# Reading a minibinder's interface with a helix-turn-helix protein

A lone proline stands out at a site rich in leucines on the target, a helix-turn-helix type 11 domain-containing protein from Bacteroidales.

Target sequence: MKRIDLKKVLRMDFMIQHRCTGTPVEFAKKLELSRSVLFEYLAYLRYDLGIDILYDKYQCTYHYDGTNLYTALGLTPESNN

Starting minibinder, 86 residues: SASKLVKFFKKVAEEDPENTVIMLGILVDAIKKYGLSSYSKNQRKDFKKVIKLAKKVLKKVKSKENKKQMKKYLKELKKEFKEYSQ

Predicted structure:
Amino acid sequence: MKRIDLKKVLRMDFMIQHRCTGTPVEFAKKLELSRSVLFEYLAYLRYDLGIDILYDKYQCTYHYDGTNLYTALGLTPESNN
Amino acid sequence: SASKLVKFFKKVAEEDPENTVIMLGILVDAIKKYGLSSYSKNQRKDFKKVIKLAKKVLKKVKSKENKKQMKKYLKELKKEFKEYSQ
């Protein structure tokens, strides 16, 4: 089984944050992944890390909606109650 | 919330110890960007757990370059926590 490549996860994070992924085909190509492997990475981010990732058909890009990678990992300061 | 960082670090280390150098870099960058005082006590506790685990993982890292970089990050993290305690 292929391991999660953290370098690719960080490249995905940058592109999603900056809304520059392109379509699913384009995003996979930029990451040197097949579409099916790209969808595995997206599932990992969404399901295992609880990251809110949406696809904007109008702008042809993935983007965050809510929790991003840094927040999901606890690397941003928490607002105290 | 709490512990997601520690769980993720363990997963990265189990899959490929060489990638833990990247995780430490991310931690250093976050602490330098926000400052340790901005984090909650629980977040700082989790950072300390990651540091402790990283010292154990260092023994499993084979790349000399990655080992050197991990030691550098660990020294920087130790410095940040020492300065915070003062």
């Amino acid at each position: 089984m292929k391991r999660i490549d953290l370098k690719k996860v960080l490249r995905m994070d940058f592109m999603i944050q900056h809304r520059c992924t392109g379509t699913p085909v384009e995003f996979a190509k930029k990451l040197e992944l097949s579409r099916s492997v790209l969808f595995e990475y997206l599932a990992y981010l969404r399901y295992d890390l609880g990251i809110d990732i949406l696809y904007d058909k109008y702008q042809c890009t993935y983007h965050y909606d809510g929790t991003n990678l840094y927040t999901a990992l606890g690397l941003t300061p928490e607002s105290n109650n | 919330s709490a512990s997601k960082l520690v769980k993720f670090f363990k997963k990265v280390a189990e899959e490929d110890p060489e990638n833990t150098v990247i995780m430490l870099g991310i931690l250093v960058d976050a602490i330098k960007k926000y400052g340790l005082s901005s984090y909650s006590k629980n977040q700082r506790k989790d950072f300390k757990k990651v540091i402790k685990l990283a010292k154990k993982v260092l023994k499993k890292v084979k790349s000399k370059e990655n080992k050197k970089q991990m030691k550098k990050y660990l020294k920087e993290l130790k410095k940040e926590f020492k300065e915070y305690s003062q």

Binder helix 1 meets target Arg3, Tyr44, Leu49 and Leu73, while helix 2 covers target Leu6, Lys7, Leu10 and Tyr70. The binder's next loop and the start of helix 3 face the target loop bearing that proline, Pro77.

All structures and binding effects here are computed, and none has been tested experimentally. Each trial mutates the template, the best binder so far, which is replaced only when a trial improves on it.

## Helix 3 and the target's C-terminal loop

What does Leu5Phe/Gln43Asn do?

Prediction: The pair is predicted to diminish binding. In helix 1, Phe5 keeps leucine's contacts with target Leu73 and Leu75. In helix 3, Asn43 loses glutamine's hydrogen bonds to the target backbone at Gly74, Thr76 and Glu78, probably because it is too short.

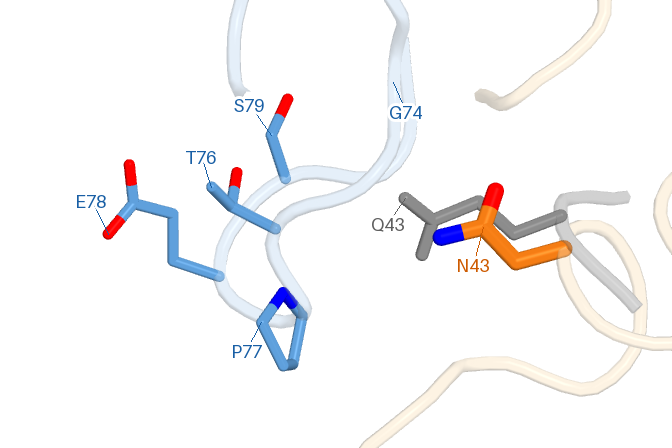
Gln43Asn beside target Gly74, Thr76, Pro77 and Glu78, with the old side chain gray, the new one orange and target residues blue. In every panel, a dashed line is a polar contact in that particular model; the discussion ignores those that don't recur across predictions.

How does Phe47Val, in helix 3, fare?

Prediction: It underperforms in silico. Phenylalanine only grazes target Gly74 and Leu75, and valine makes no lasting contact. Binder Tyr39 also loses target Thr76, so the ring may support neighboring interface residues.

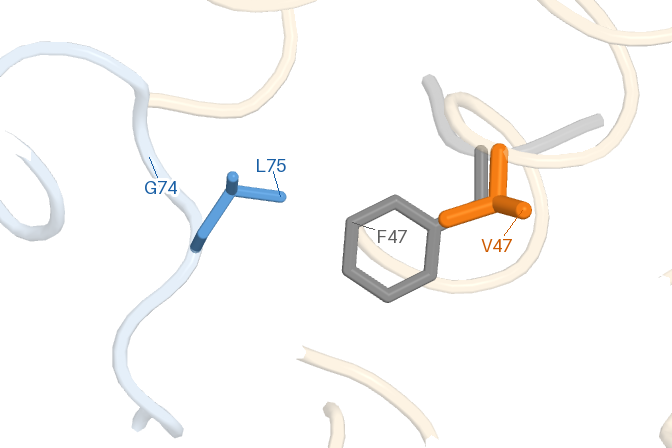
Phe47Val near target Gly74 and Leu75.

## Around the binder's helices

What follows from Asn19Met/Ile26Phe in helix 2?

Prediction: The modelled interface deteriorates. Met19 trades target Leu6 for Lys7, while Phe26 keeps target Leu10 but loses Tyr70. Binder Ile22 and Met23 both leave target Leu6, suggesting that the larger side chains unseat the helix.

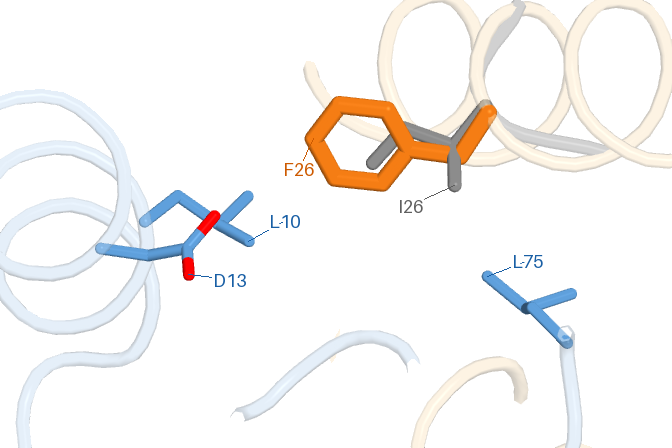
Ile26Phe near target Leu10, Asp13 and Leu75, with the old binder laid onto the new pose.

How does Lys4Trp/Ser40Gln compare?

Prediction: It is a poorer predicted binder. In helix 1, Trp4 rests against target Asp48 and Leu49, where lysine made little contact. Loop residue 40 swaps its hydrogen bond to target Glu78 for bonds to that residue's backbone and target Asn80. These contacts leave the decline unexplained.

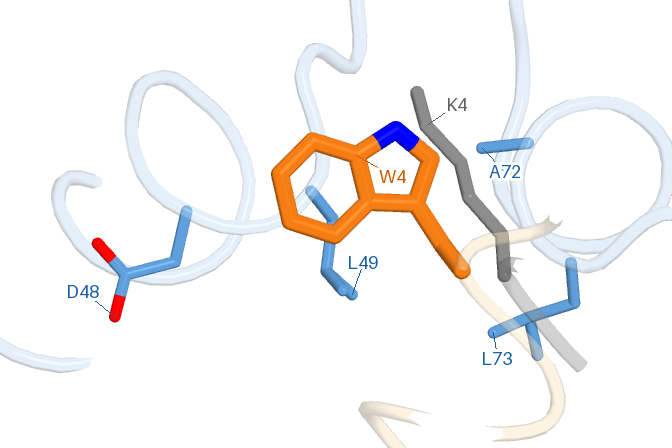
Lys4Trp beside target Asp48, Leu49, Ala72 and Leu73.

What about Leu58Ala in helix 3?

Prediction: It is predicted to boost binding and joins the template. Neither side chain has a steady target contact, so the benefit is presumably indirect.

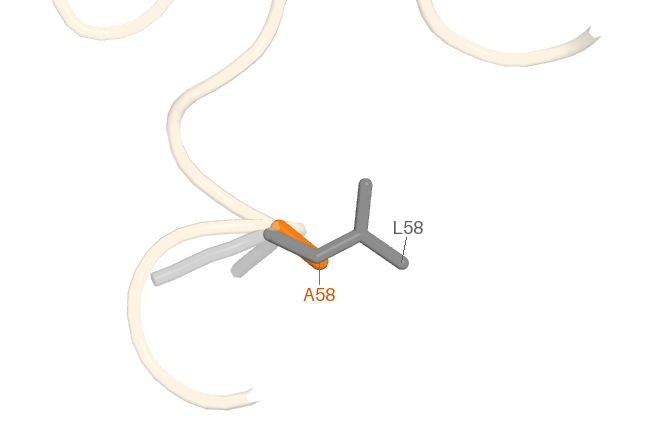
Leu58Ala, with no target residue close enough to draw.

What comes of Leu27Phe in helix 2?

Prediction: The calculation strongly disfavors it. The ring settles against target Leu75, which leucine only brushed, but helix 1 loses contacts with target Ile4, Leu49 and Leu73. The added bulk may displace that helix.

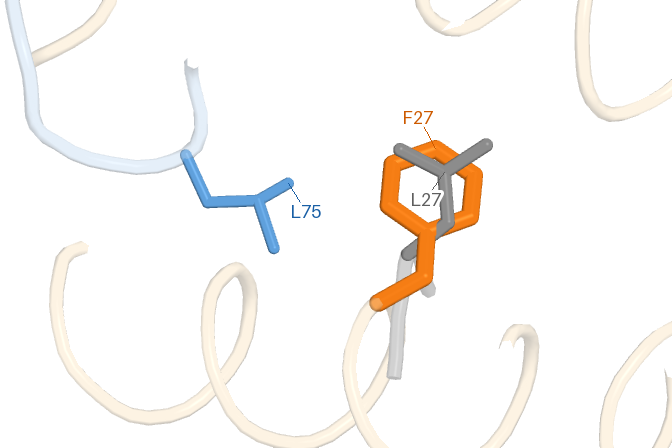
Leu27Phe beside target Leu75.

## The target's hydrophobic face

How does Phe8Asp/Ile26Gln perform?

Prediction: It is a far poorer predicted binder, and the complex cannot be modelled reliably. The template's Phe8, in helix 1, touches target Leu6, Val9, Tyr44, Leu49 and Leu73, while its Ile26 covers target Leu10 and Tyr70. Burying polar groups there is probably costly, though the two mutations' effects cannot be separated.

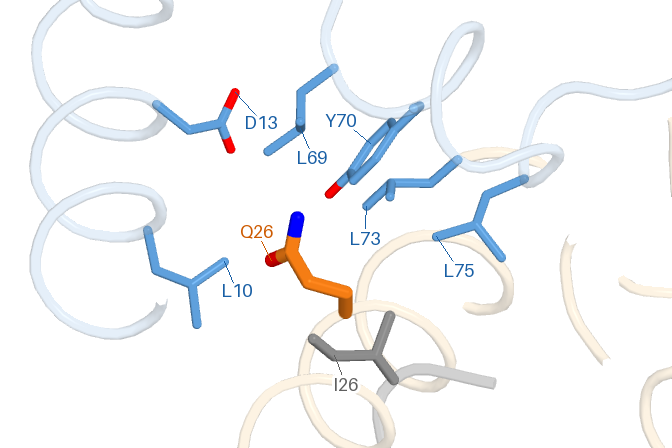
Ile26Gln among target Leu10, Tyr70, Leu73 and Leu75.

What happens with Ile22Trp in helix 2?

Prediction: The modelled interface deteriorates sharply. Isoleucine sits against target Leu6, whereas tryptophan scarcely meets it. The binder shifts and its Phe8 loses target Leu6, suggesting that the indole is too large to fit.

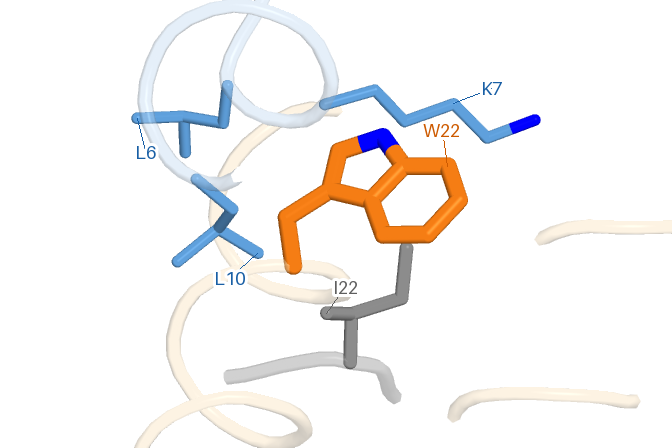
Ile22Trp near target Leu6, Lys7 and Leu10.

## The target's terminal segments

Where does Asn19Tyr/Gln43Met lead?

Prediction: It is predicted to diminish binding greatly. Tyr19 keeps target Leu6 and adds Lys7. Met43 touches target Gly74, but lacks the amide that bonded to the target's loop backbone. That loss is a plausible cause, although neither mutation is tested alone.

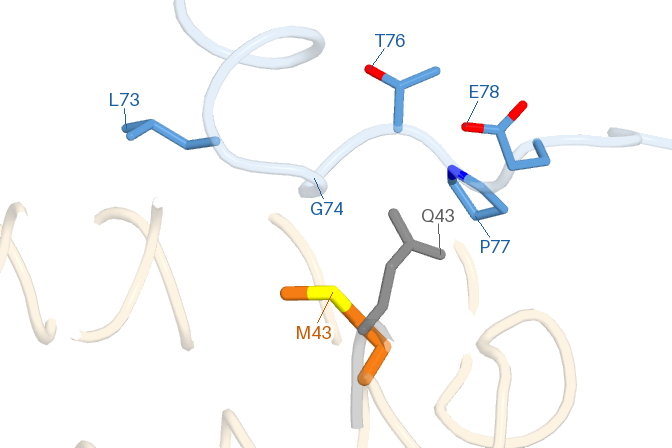
Gln43Met beside target Gly74, Thr76, Pro77 and Glu78.

What is the effect of Leu5Phe/Tyr39Phe?

Prediction: It underperforms badly in silico. Phe5 retains its packing and gains a backbone hydrogen bond with target Leu73. In the binder's loop, Phe39 still lies along target Leu75, Thr76 and Pro77, but loses tyrosine's bond to the target Leu75 backbone. The missing hydroxyl may matter, as may the bulk of Phe5.

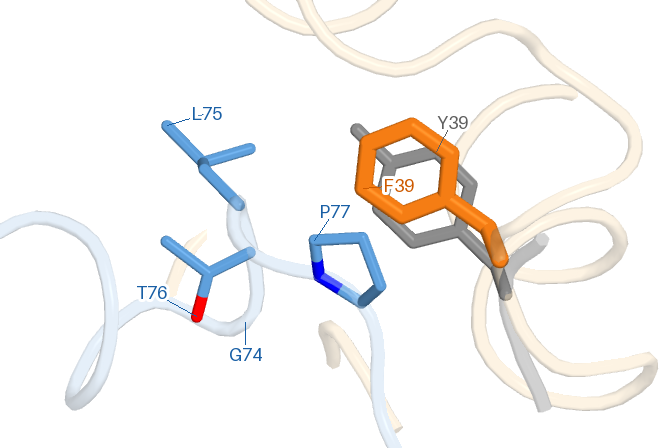
Tyr39Phe against target Leu75, Thr76 and Pro77.

## The middle of helix 1

How does Phe8Tyr fare?

Prediction: It is strongly disfavored by the calculation. Tyr8 hydrogen-bonds to target Tyr44 and keeps target Leu49 and Leu73, but gives up target Leu6 and Val9. A hydroxyl seems ill suited to this largely nonpolar patch, even with a partner.

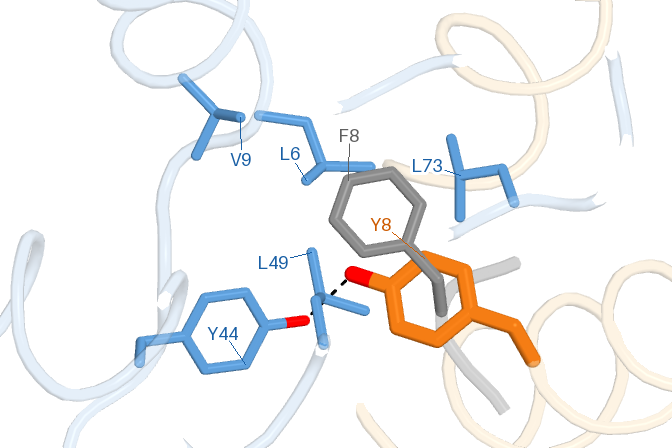
Phe8Tyr among target Leu6, Val9, Tyr44, Leu49 and Leu73.

And Phe8Pro?

Prediction: Predicted binding is about unchanged, and the template keeps Phe8. Of the ring's partners, proline retains only target Leu73. The binder shifts, bringing its Lys4 against target Leu73 and Gly74 and bonding its Lys11 to the target Tyr47 backbone, which may compensate.

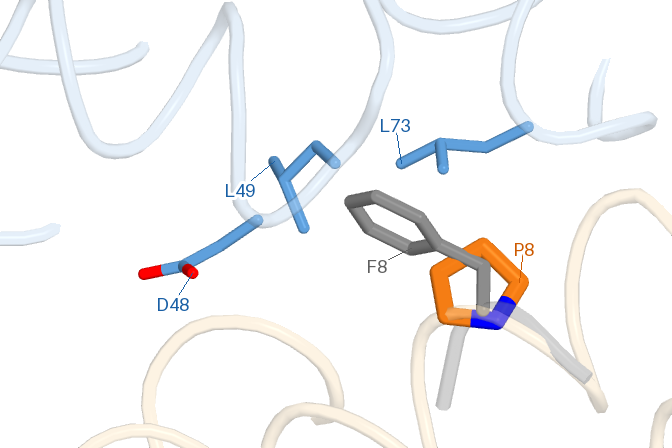
Phe8Pro near target Asp48, Leu49 and Leu73, with the old binder laid onto the new pose.

## The target's N-terminal stretch

What does Glu15Ile do in helix 1?

Prediction: The result is a poorer predicted binder. Glutamate lies against target Arg3 and forms a salt bridge with it, while isoleucine contacts target Ile4 instead. That nonpolar contact apparently cannot repay the lost charge pair.

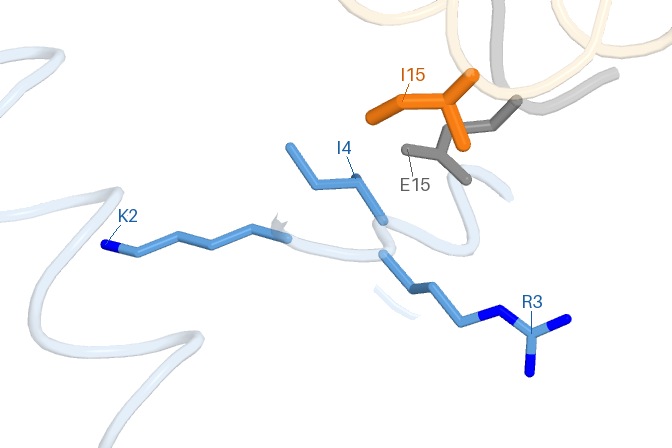
Glu15Ile beside target Lys2, Arg3 and Ile4.

How does Asn19Asp, in helix 2, compare?

Prediction: The modelled interface improves, and Asp19 is carried forward. Similar in shape to asparagine, it stays on target Leu6 and adds a salt bridge to target Lys7. This attraction seems to outweigh repulsion from nearby target Asp5.

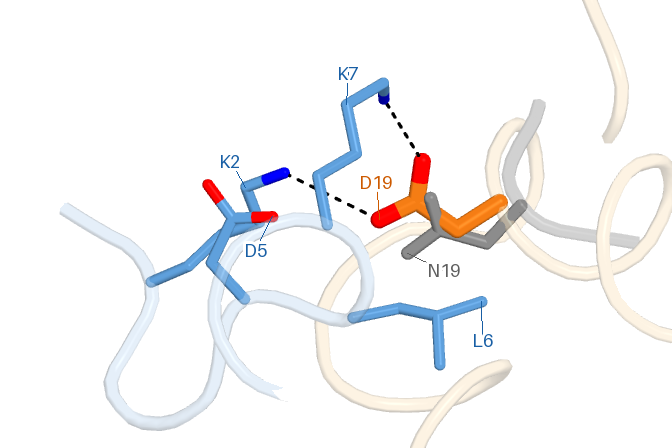
Asn19Asp beside target Asp5, Leu6 and Lys7.

## Helices 1 and 2 and the outlying helix 4

What follows from Ser85Glu in helix 4?

Prediction: It performs about the same in silico and is not kept. Neither residue engages the target steadily.

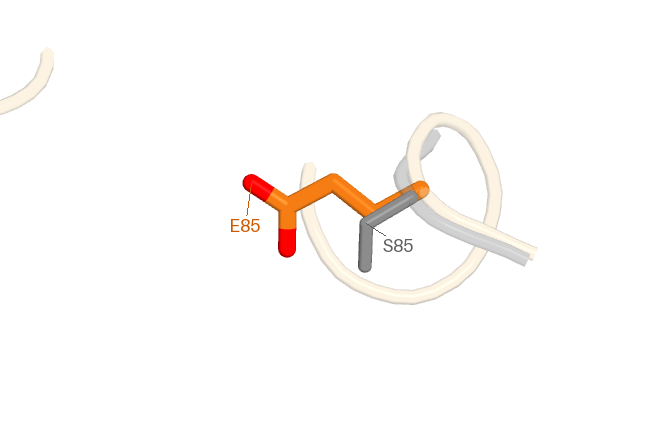
Ser85Glu, with no target residue in drawing range.

What does Phe8Tyr do with binder Asp19 present?

Prediction: It is again predicted to diminish binding greatly. This time both rings touch target Leu6, Tyr44 and Leu73, so the contacts offer no explanation. A cost of burying the hydroxyl would fit both trials.

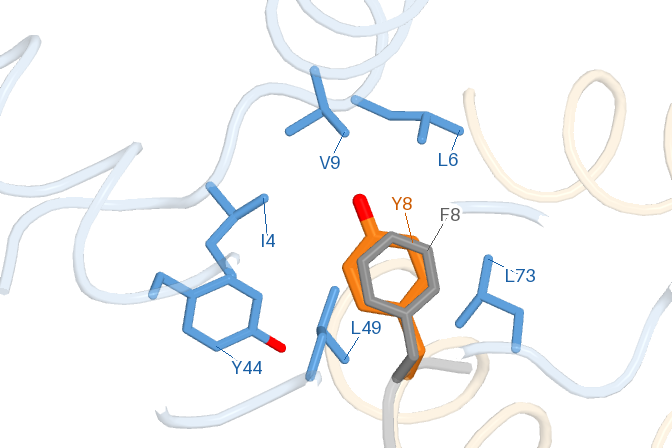
Phe8Tyr among target Leu6, Tyr44, Leu49 and Leu73.

What happens with Glu15Asp/Ala30Gln?

Prediction: The pair outperforms the template in silico, and both mutations are kept. Where glutamate rested on target Arg3 and Ile4, Asp15 makes backbone-mediated hydrogen bonds with both. In helix 2, alanine only skimmed target Leu75, while the longer Gln30 reaches target Tyr70. Either mutation, or both, could supply the gain.

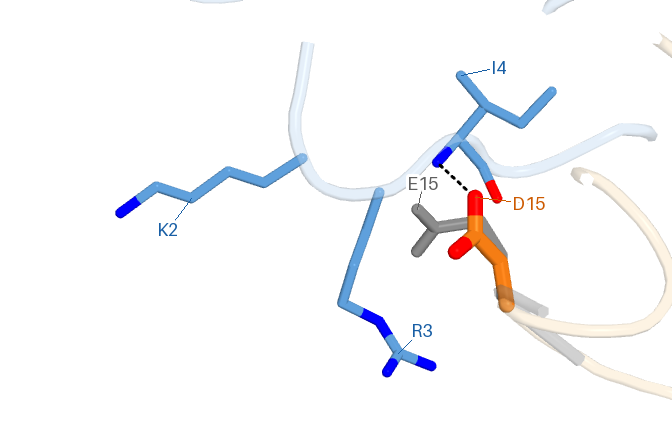
Glu15Asp beside target Lys2, Arg3 and Ile4.

How does Asp29Ala, in helix 2, perform?

Prediction: The calculation shows no clear preference, so Asp29 stays. Neither side chain holds a target contact. Binder Gln30 gains a hydrogen bond to the target Leu75 backbone, while binder Tyr34 loses target Thr76.

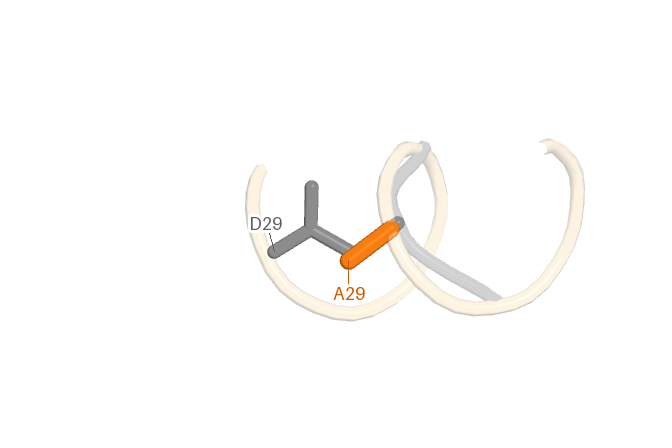
Asp29Ala, with no target residue near enough to show.

What does Ser85Glu do on this template?

Prediction: Modelled binding again holds about level, and Ser85 remains. The position still has no lasting contact with the target.

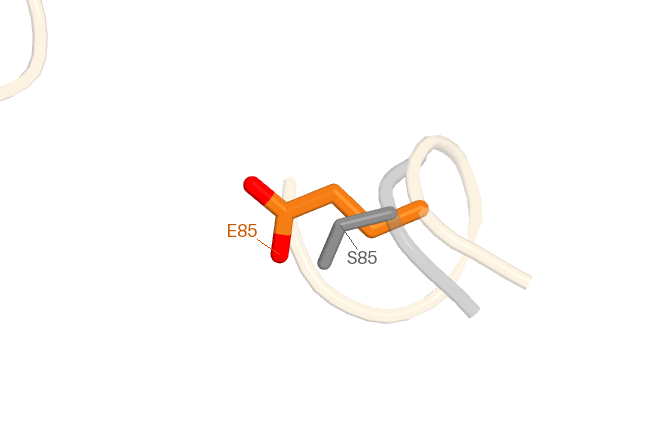
Ser85Glu, with no target residue close enough to draw.

## The whole interface

The best design carries Glu15Asp/Asn19Asp/Ala30Gln/Leu58Ala. It is a far better predicted binder than the start, with a confidently modelled interface.

Final sequence: SASKLVKFFKKVAEDDPEDTVIMLGILVDQIKKYGLSSYSKNQRKDFKKVIKLAKKVAKKVKSKENKKQMKKYLKELKKEFKEYSQ

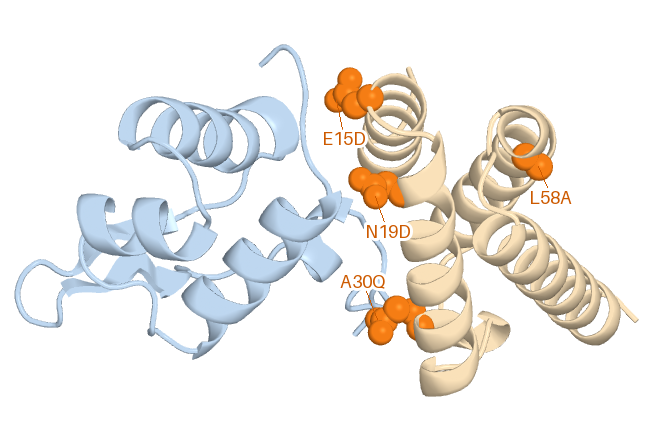
The final complex, with the target pale blue, the binder pale orange and the mutated side chains as orange spheres.

The predictions favor a nonpolar center, with binder Leu5, Phe8, Ile22 and Ile26 covering the target's leucines and tyrosines. At position 8, phenylalanine is strongly preferred to tyrosine, while proline breaks even in a shifted pose.

Near the target's N terminus, they favor short acidic side chains: binder Asp19 to pair with target Lys7, and binder Asp15 beside target Arg3 and Ile4. Asp15 is tested only together with binder Gln30, which lies on target Tyr70. Along the target's C-terminal loop, they favor keeping binder Tyr39 and Gln43 to hydrogen-bond with the backbone, though this evidence also comes from paired mutations. Away from the interface, they prefer alanine to leucine at binder position 58.

The binder changes that the calculations advise avoiding are a polar group at position 8, aromatic bulk at 22 or 27, a nonpolar replacement for the acid at 15, and shrinking Phe47 to valine.